Biochemist: What is the target, and where does the binder sit?

Structural biologist: It is cytidine deaminase from Mycoplasmatota, an enzyme that converts cytidine to uridine. The binder, a nanobody, is modelled against a site made mostly of beta strands, with neighbouring loops and part of a helix.

Biochemist: The target sequence is: MVEKLKSLLKYAYCPWSHFQVAAIAIDKDGKEYPGVNVENAAFPSGLCAERSALFGSVAYGAQVGTFKEIHIISSSNEVISPCAGCRQVLTEFMPDDALIYQYNNSGDNVRVNKLIELVPHPIRTEQIKS

The starting nanobody is: QVQLQESGGGLVQPGGSLRLSCAASGFTVYDYHMSWVRQAPGEGREWVSYIIRYTDSTYYADSVKGRFTIARDNVKNTLYLLMDSLKSDDTAVYYCARYKDYEITIGSEDSVDVWGQGTQVTVSS

Predicted structure:
């Protein structure tokens, strides 16, 4: 997995931060969906690697809510985690017991969380019905 | 109370096999990164193998790769180390270890928060 993630980092478009991130999301059937961070001159218009992987996956047949894993690596040798906004995005695509793998660049340090550990009280679809 | 209790060590001839067990109490083994660490007489501690929480992902030191297998039994709440093709260099006290956090450094013991008492493995001709 680490080697596959590292091979994606070169595709990141990050001319302002120089901080590459890659993600591979895995659905219930084991199908892999890659993503990299893509910055924008208007910074709020950029996308993180996690959103790039997940949002695009729907056009390729993935079912929202059925992802069981996401694997995330960066150009940093420190382990990074999804930002708060991306964590809420994960809750739309993944069940509470889905696994979030977070690697440093060398792959010798790994953090594994259940999604509910990162987002114990997300906004949920049933809460906004009316 | 959180406890780890190793068993299954002993005296074995070179080329022999042993299975070490680590019974856990006070926590669920599946929820934690777990490892085996060994210490030979007069030497520092050497990590042997890791198993990643919630997964079947395993890592081995180069010195034991292909000979040792880490396994987890979630029903018995027990960690195993299956040791084959034992060599005199494998003589050590073997410790079961739990990591305190969601994060490990592969090849390190830095995040260990619970150690077992150890079990002696002696490989002699």
């Amino acid at each position: 997995m680490v080697e596959k993630l590292k091979s994606l980092l070169k595709y990141a478009y990050c001319p302002w931060s120089h901080f590459q991130v890659a993600a591979i999301a895995i659905d219930k059937d084991g199908k892999e969906y890659p993503g990299v961070n893509v910055e924008n001159a208007a910074f709020p218009s950029g996308l993180c690697a996690e959103r790039s992987a997940l949002f695009g996956s729907v056009a390729y047949g993935a079912q929202v809510g059925t992802f069981k894993e996401i694997h995330i690596i960066s150009s940093s040798n420190e382990v990074i985690s999804p930002c708060a906004g991306c964590r809420q995005v994960l809750t739309e695509f993944m069940p509470d017991d889905a696994l979030i793998y977070q690697y440093n660049n060398s792959g010798d340090n790994v953090r594994v969380n259940k999604l509910i550990e990162l987002v114990p009280h997300p906004i949920r679809t049933e809460q906004i019905k009316s | 109370q959180v406890q780890l209790q190793e068993s299954g060590g002993g005296l074995v001839q070179p080329g022999g096999s042993l299975r070490l067990s680590c019974a856990a109490s006070g926590f669920t083994v599946y929820d934690y990164h777990m490892s085996w660490v060994r210490q030979a007489p007069g030497e520092g501690r050497e990590w042997v193998s890791y198993i990643i929480r919630y997964t079947d992902s395993t890592y081995y030191a180069d010195s034991v790769k292909g000979r040792f297998t880490i396994a987890r039994d979630n029903v018995k709440n027990t960690l195993y180390l299956l040791m084959d093709s034992l060599k005199s260099d494998d003589t050590a006290v073997y410790y079961c270890a739990r990591y305190k956090d969601y994060e490990i450094t592969i090849g390190s013991e830095d995040s260990v928060d619970v150690w077992g008492q150890g079990t002696q493995v002696t490989v002699s001709s």

Numbering is sequential along each chain, with no antibody scheme. What does the starting interface look like?

Structural biologist: All the structures and outcomes here are computed predictions, untested by experiment. The binder's CDR3 runs along the target from Asp108 to Asn113, forming backbone hydrogen bonds. CDR1 touches target Val112, while CDR2 meets that valine and the target's Leu99, Tyr101, Lys114 and Glu117. Each design mutates the best one so far, which we call the template.

Biochemist: Suppose H33D were present in CDR1. Would the nanobody become a poorer binder?

Structural biologist: Yes, a far poorer one, by prediction. His33 rests against target Val112, whereas the aspartate design has no reliable pose. Placing a negative charge beside that nonpolar side chain is probably costly.

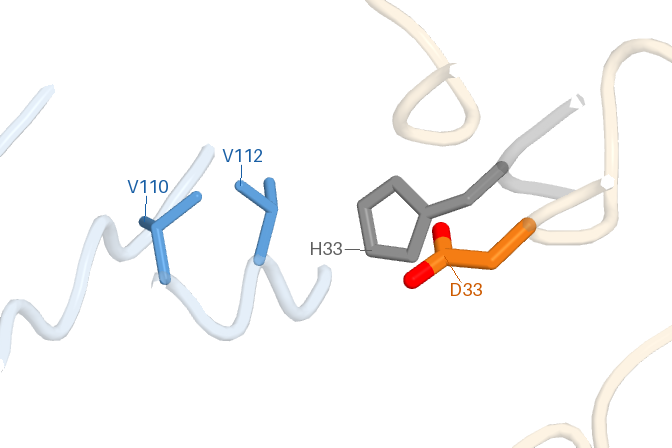
H33D near target Val110 and Val112, with the old side chain gray, the new one orange and target residues blue. The close-ups each come from a single predicted structure, whose polar contacts are dashed; the discussion ignores those that don't recur across predictions.

Biochemist: Does Y102W, in CDR3, strengthen binding?

Structural biologist: Yes, predicted binding strengthens, and this becomes the template. Tyr102 lies against target Arg111 and Asn113 and shares a backbone hydrogen bond with Val112. In this model tryptophan keeps only the Asn113 contact, while binder Tyr54 gains packing against target Glu117. Those contacts do not readily explain the improvement.

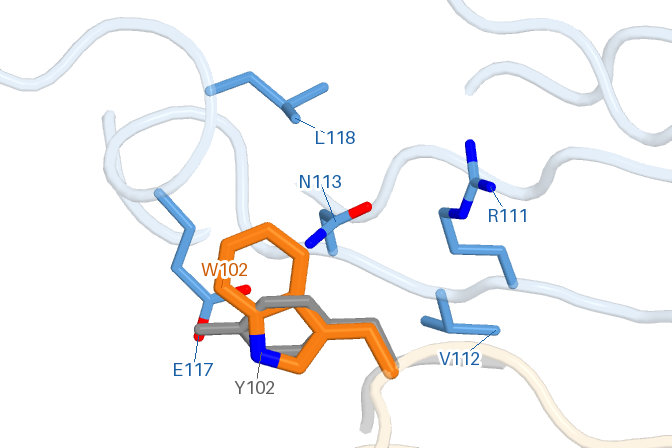
Y102W beside target Arg111, Val112, Asn113 and Glu117.

Biochemist: Does I104Q, also in CDR3, reduce affinity?

Structural biologist: Yes, predicted affinity decreases. The backbone pairing of Ile104 with target Val110 gives way to a backbone hydrogen bond to Asn109. Binder Trp102 also loses its contact with target Asn113, and binder Thr105 its bond to Asn109, suggesting that glutamine unsettles the loop.

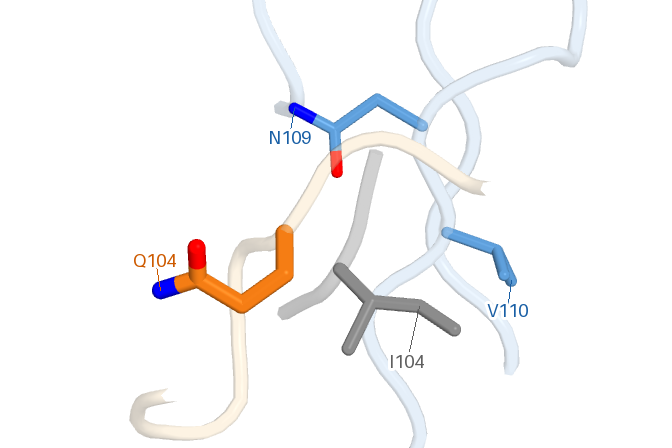
I104Q beside target Asn109 and Val110.

Biochemist: Would I52L, in CDR2, make a stronger or a weaker candidate?

Structural biologist: Stronger, the predictions suggest, so the template now carries Leu52 and Trp102. Isoleucine touches target Val112, and leucine reaches Val110 as well. Binder His33 and Arg53 also regain packing against Val112. Moving the side chain's branch outward may fit this hydrophobic patch better.

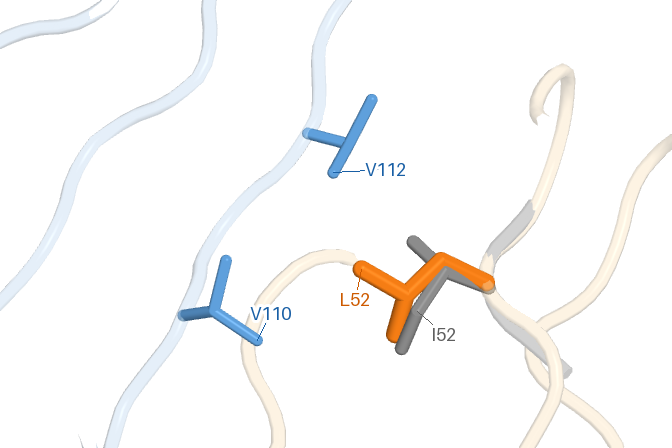
I52L beside target Val110 and Val112.

Biochemist: Suppose CDR2 carried Y54E. Would that make a poorer binder?

Structural biologist: Yes, it is predicted to be much poorer. Tyr54 nestles against target Leu99, Lys114 and Glu117, hydrogen bonding to the last. Glutamate forms a salt bridge with Lys114 but gives up Leu99 and brings a like charge close to Glu117. Binder Arg53 and Trp102 lose packing too. Repulsion and lost contact probably outweigh the new bridge.

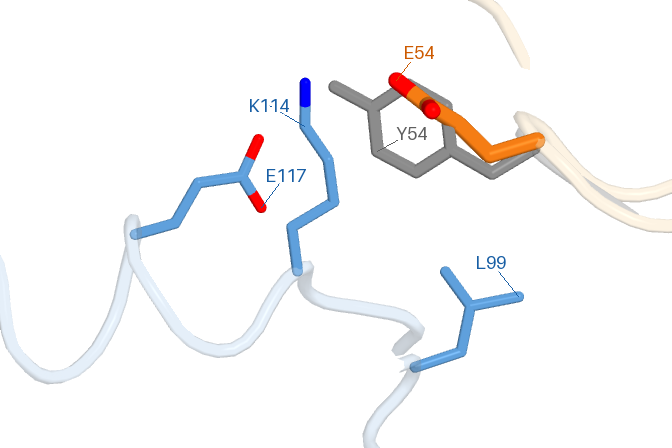
Y54E among target Leu99, Lys114 and Glu117.

Biochemist: Does R53F, next door, strengthen binding?

Structural biologist: No, modelled binding gets far weaker. Arg53 leans on target Val112, hydrogen bonds to its backbone and forms a salt bridge with Glu117. A phenylalanine side chain can supply neither polar interaction, which may be why this design cannot be placed with confidence.

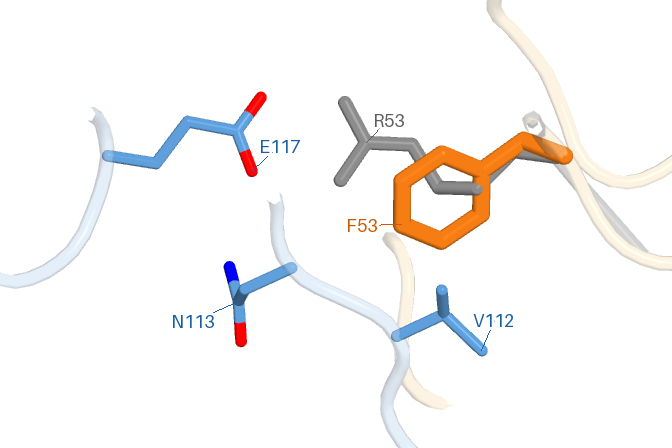
R53F laid onto the earlier design's pose, near target Val112, Asn113 and Glu117.

Biochemist: Does T55W, in the same loop, reduce affinity?

Structural biologist: Yes, computed affinity falls sharply. Thr55 sits against target Tyr101, and with tryptophan no dependable arrangement emerges. The large indole ring may simply lack room.

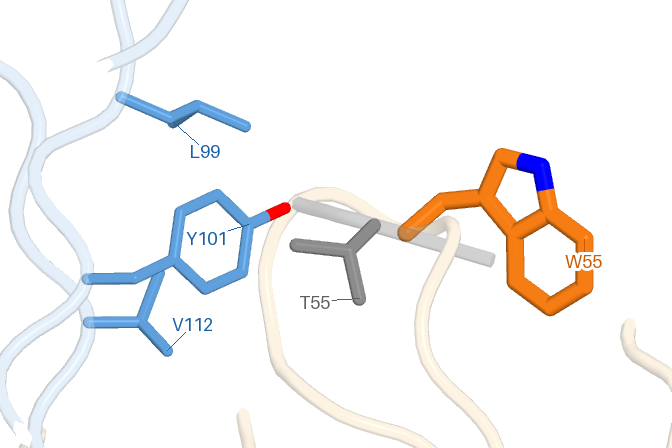
T55W near target Leu99, Tyr101 and Val112.

Biochemist: Would the R53H design be a stronger or a weaker candidate?

Structural biologist: Much weaker, by prediction, and its pose is uncertain. Histidine can form hydrogen bonds, but it is shorter than arginine and mostly neutral, so it probably cannot engage both the target's Val112 backbone and Glu117.

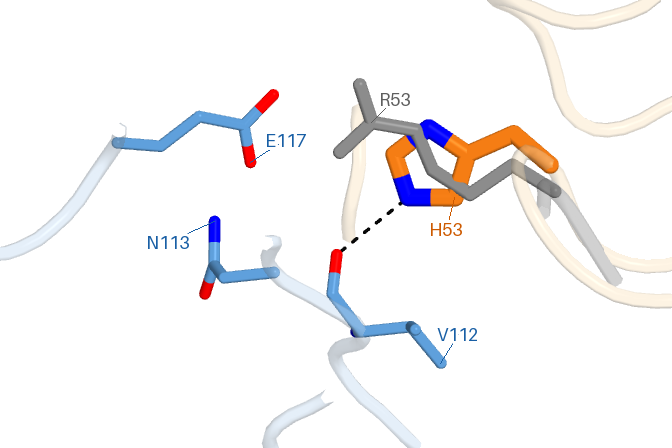
R53H near target Val112, Asn113 and Glu117.

Biochemist: Suppose I104F were present. Would binding be poorer?

Structural biologist: Yes, far poorer in the model. Phenylalanine touches target Val110 but loses isoleucine's backbone bond to it. Binder Trp102 loses its Asn113 contact and the backbone bond it makes to target Val112 in this template, and binder Leu52 parts from Val112. The ring seems to disturb the backbone pairing.

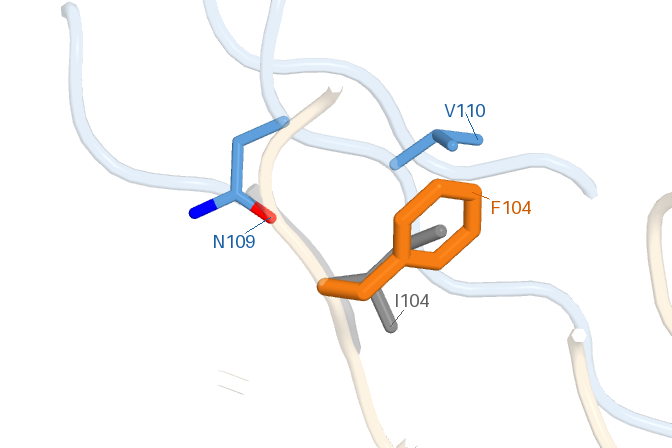
I104F beside target Asn109 and Val110.

Biochemist: Does E103L, in CDR3, strengthen binding?

Structural biologist: No, binding is expected to weaken greatly. Glu103 touches target Val79, hydrogen bonds to Asn109 and forms a salt bridge with Arg111. Leucine lies against all of these and Val110, but without the polar bonds, and binder Leu52 loses target Val112. Broader packing apparently cannot replace the matching charge and hydrogen bond.

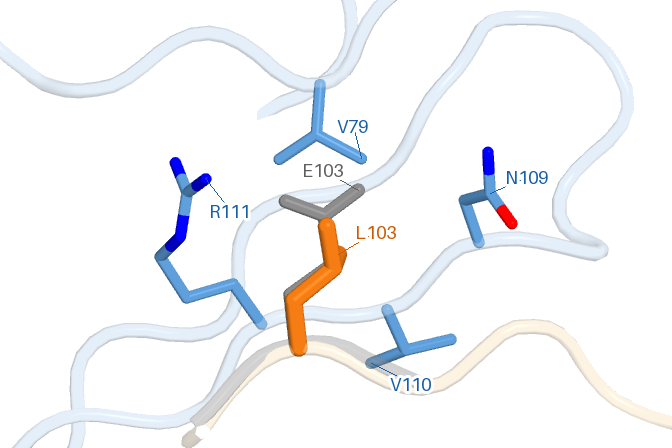
E103L among target Val79, Asn109, Val110 and Arg111.

Biochemist: Does T55L reduce affinity?

Structural biologist: Yes, predicted affinity drops steeply. Where threonine meets target Tyr101, leucine leaves no trustworthy pose to inspect. Together with the tryptophan result, this suggests that the position needs threonine's small size, its hydroxyl, or both.

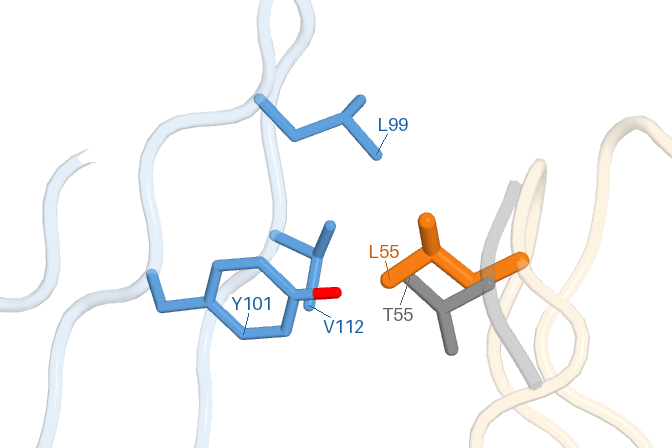
T55L near target Leu99, Tyr101 and Val112.

Biochemist: Would W102H give a stronger or a weaker candidate?

Structural biologist: Weaker, according to the model. In the template, Trp102 contacts target Asn113 and Glu117 and pairs with the Val112 backbone. Histidine only grazes Val110, Arg111 and Val112. Binder Leu52 picks up target Tyr101, apparently too little to compensate.

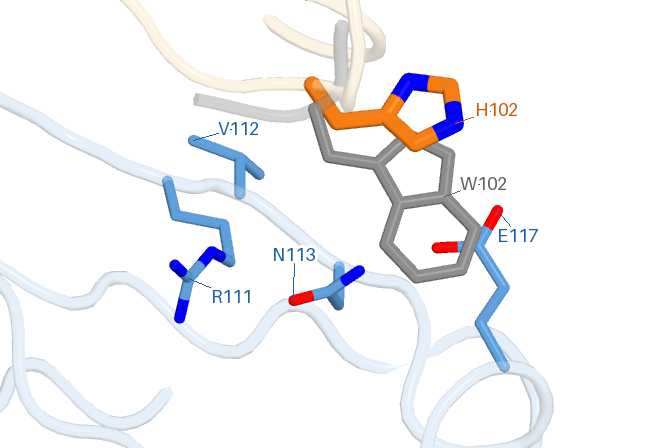
W102H beside target Arg111, Val112, Asn113 and Glu117.

Biochemist: Suppose S57Y were present in CDR2. Would the nanobody bind more poorly?

Structural biologist: Yes, that is the prediction. Ser57 hardly reaches target Tyr101, whereas tyrosine settles against both Tyr101 and target His71. The added contacts leave the decline unexplained.

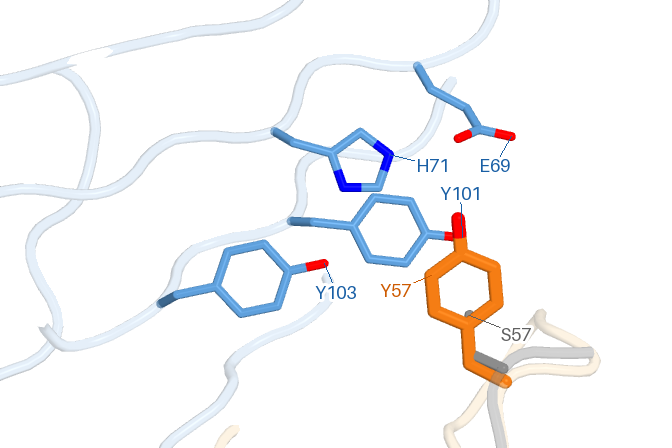
S57Y near target Glu69, His71, Tyr101 and Tyr103.

Biochemist: Does R53Y strengthen binding?

Structural biologist: No, computed binding is far weaker, with no convincing pose. Tyrosine offers a hydroxyl but no positive charge for target Glu117. As with phenylalanine and histidine, the likely problem is losing arginine's reach and charge.

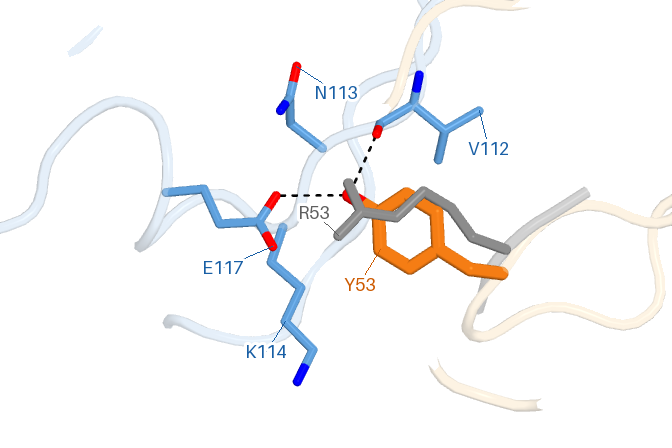
R53Y near target Val112, Asn113, Lys114 and Glu117.

Biochemist: Does W102D reduce affinity?

Structural biologist: No, predicted affinity increases greatly, and the template now carries Leu52 and Asp102. Aspartate gives up tryptophan's packing against target Asn113 and Glu117 but keeps the backbone bond to Val112. It also lies against Arg111, forms a salt bridge with it and hydrogen bonds to Asn113. Matching these polar partners seems to matter more than bulk.

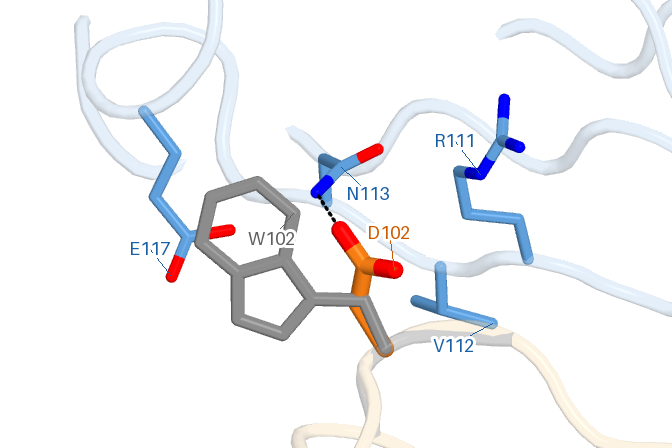
W102D beside target Arg111, Val112, Asn113 and Glu117.

Biochemist: Would the H33M design be stronger or weaker?

Structural biologist: Far weaker, the model suggests. His33 touches target Val112, while methionine finds no lasting contact. Since aspartate also fares badly, the shape of the histidine ring may matter, beyond simply avoiding a charge.

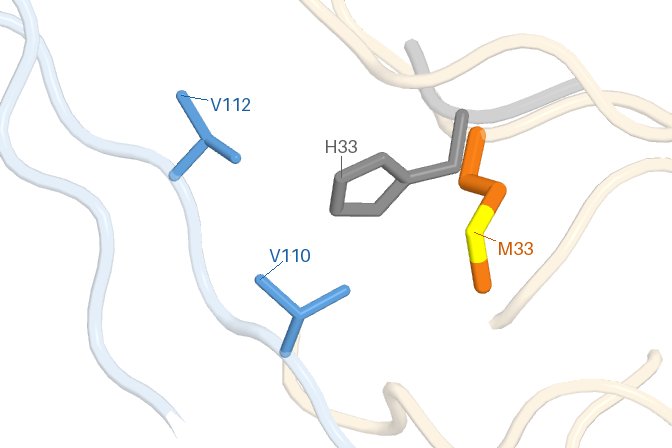
H33M near target Val110 and Val112.

Biochemist: Suppose D102Y restored the starting residue. Would that make a poorer binder?

Structural biologist: Yes, a much poorer one, by prediction. Tyrosine retains the backbone bond to target Val112 but loses aspartate's interactions with Arg111 and Asn113. That supports the carboxylate as the source of aspartate's advantage.

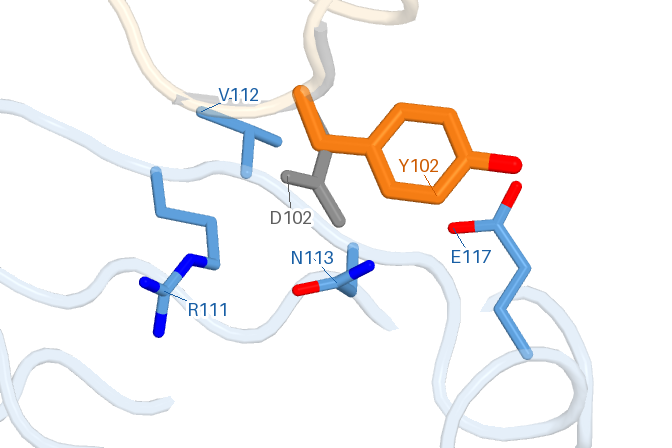
D102Y beside target Arg111, Val112, Asn113 and Glu117.

Biochemist: Does I106K, in CDR3, strengthen binding?

Structural biologist: No, modelled binding gets weaker. Lysine keeps isoleucine's backbone bond and packing with target Asp108, but no salt bridge appears despite their opposite charges. Binder Ile104 also loses its packing against target Val110, which may account for the decline.

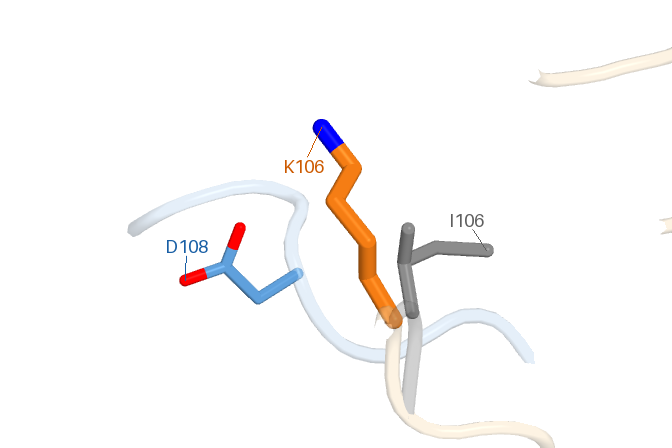
I106K beside target Asp108.

Biochemist: Which design is best overall?

Structural biologist: The one carrying I52L and Y102D relative to the start. It is predicted to bind far better than the starting nanobody, and its interface is modelled with confidence.

Its sequence is: QVQLQESGGGLVQPGGSLRLSCAASGFTVYDYHMSWVRQAPGEGREWVSYILRYTDSTYYADSVKGRFTIARDNVKNTLYLLMDSLKSDDTAVYYCARYKDDEITIGSEDSVDVWGQGTQVTVSS

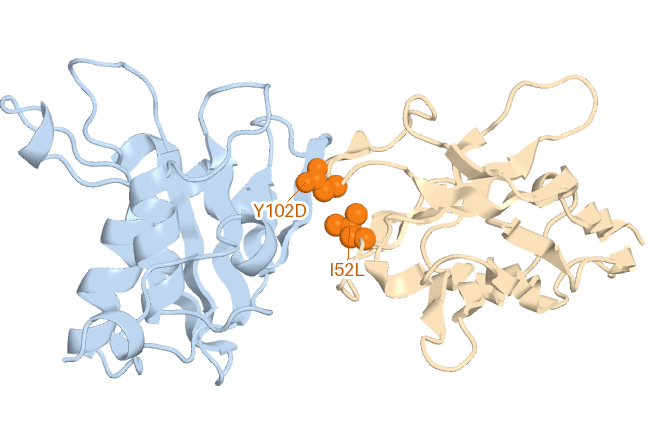
The whole final complex, with the target pale blue, the binder pale orange and the I52L and Y102D side chains as orange spheres.

Biochemist: What does this target want from a binder?

Structural biologist: The predictions favor a CDR3 whose backbone pairs with the target's, joining binder positions 102, 104 and 106 to target Val112, Val110 and Asp108. Acidic side chains at binder 102 and 103 suit target Arg111 and the nearby asparagines. Isoleucine is preferred over the alternatives tried at binder 104 and 106, and binder Thr105 adds a hydrogen bond to target Asn109.

In the other loops, they favor binder His33 against target Val112 and binder Leu52 across Val110 and Val112. Binder Arg53 supplies a long, positive side chain for target Glu117, binder Tyr54 combines ring packing with a hydrogen bond to that glutamate, and the binder's compact Thr55 fits against target Tyr101.

On the binder, they argue against replacing His33, putting rings at 53, placing a negative charge at 54, enlarging 55 or 57, or removing the acids at 102 and 103. Extra contact alone is a poor guide here, especially when it costs a backbone hydrogen bond or a salt bridge.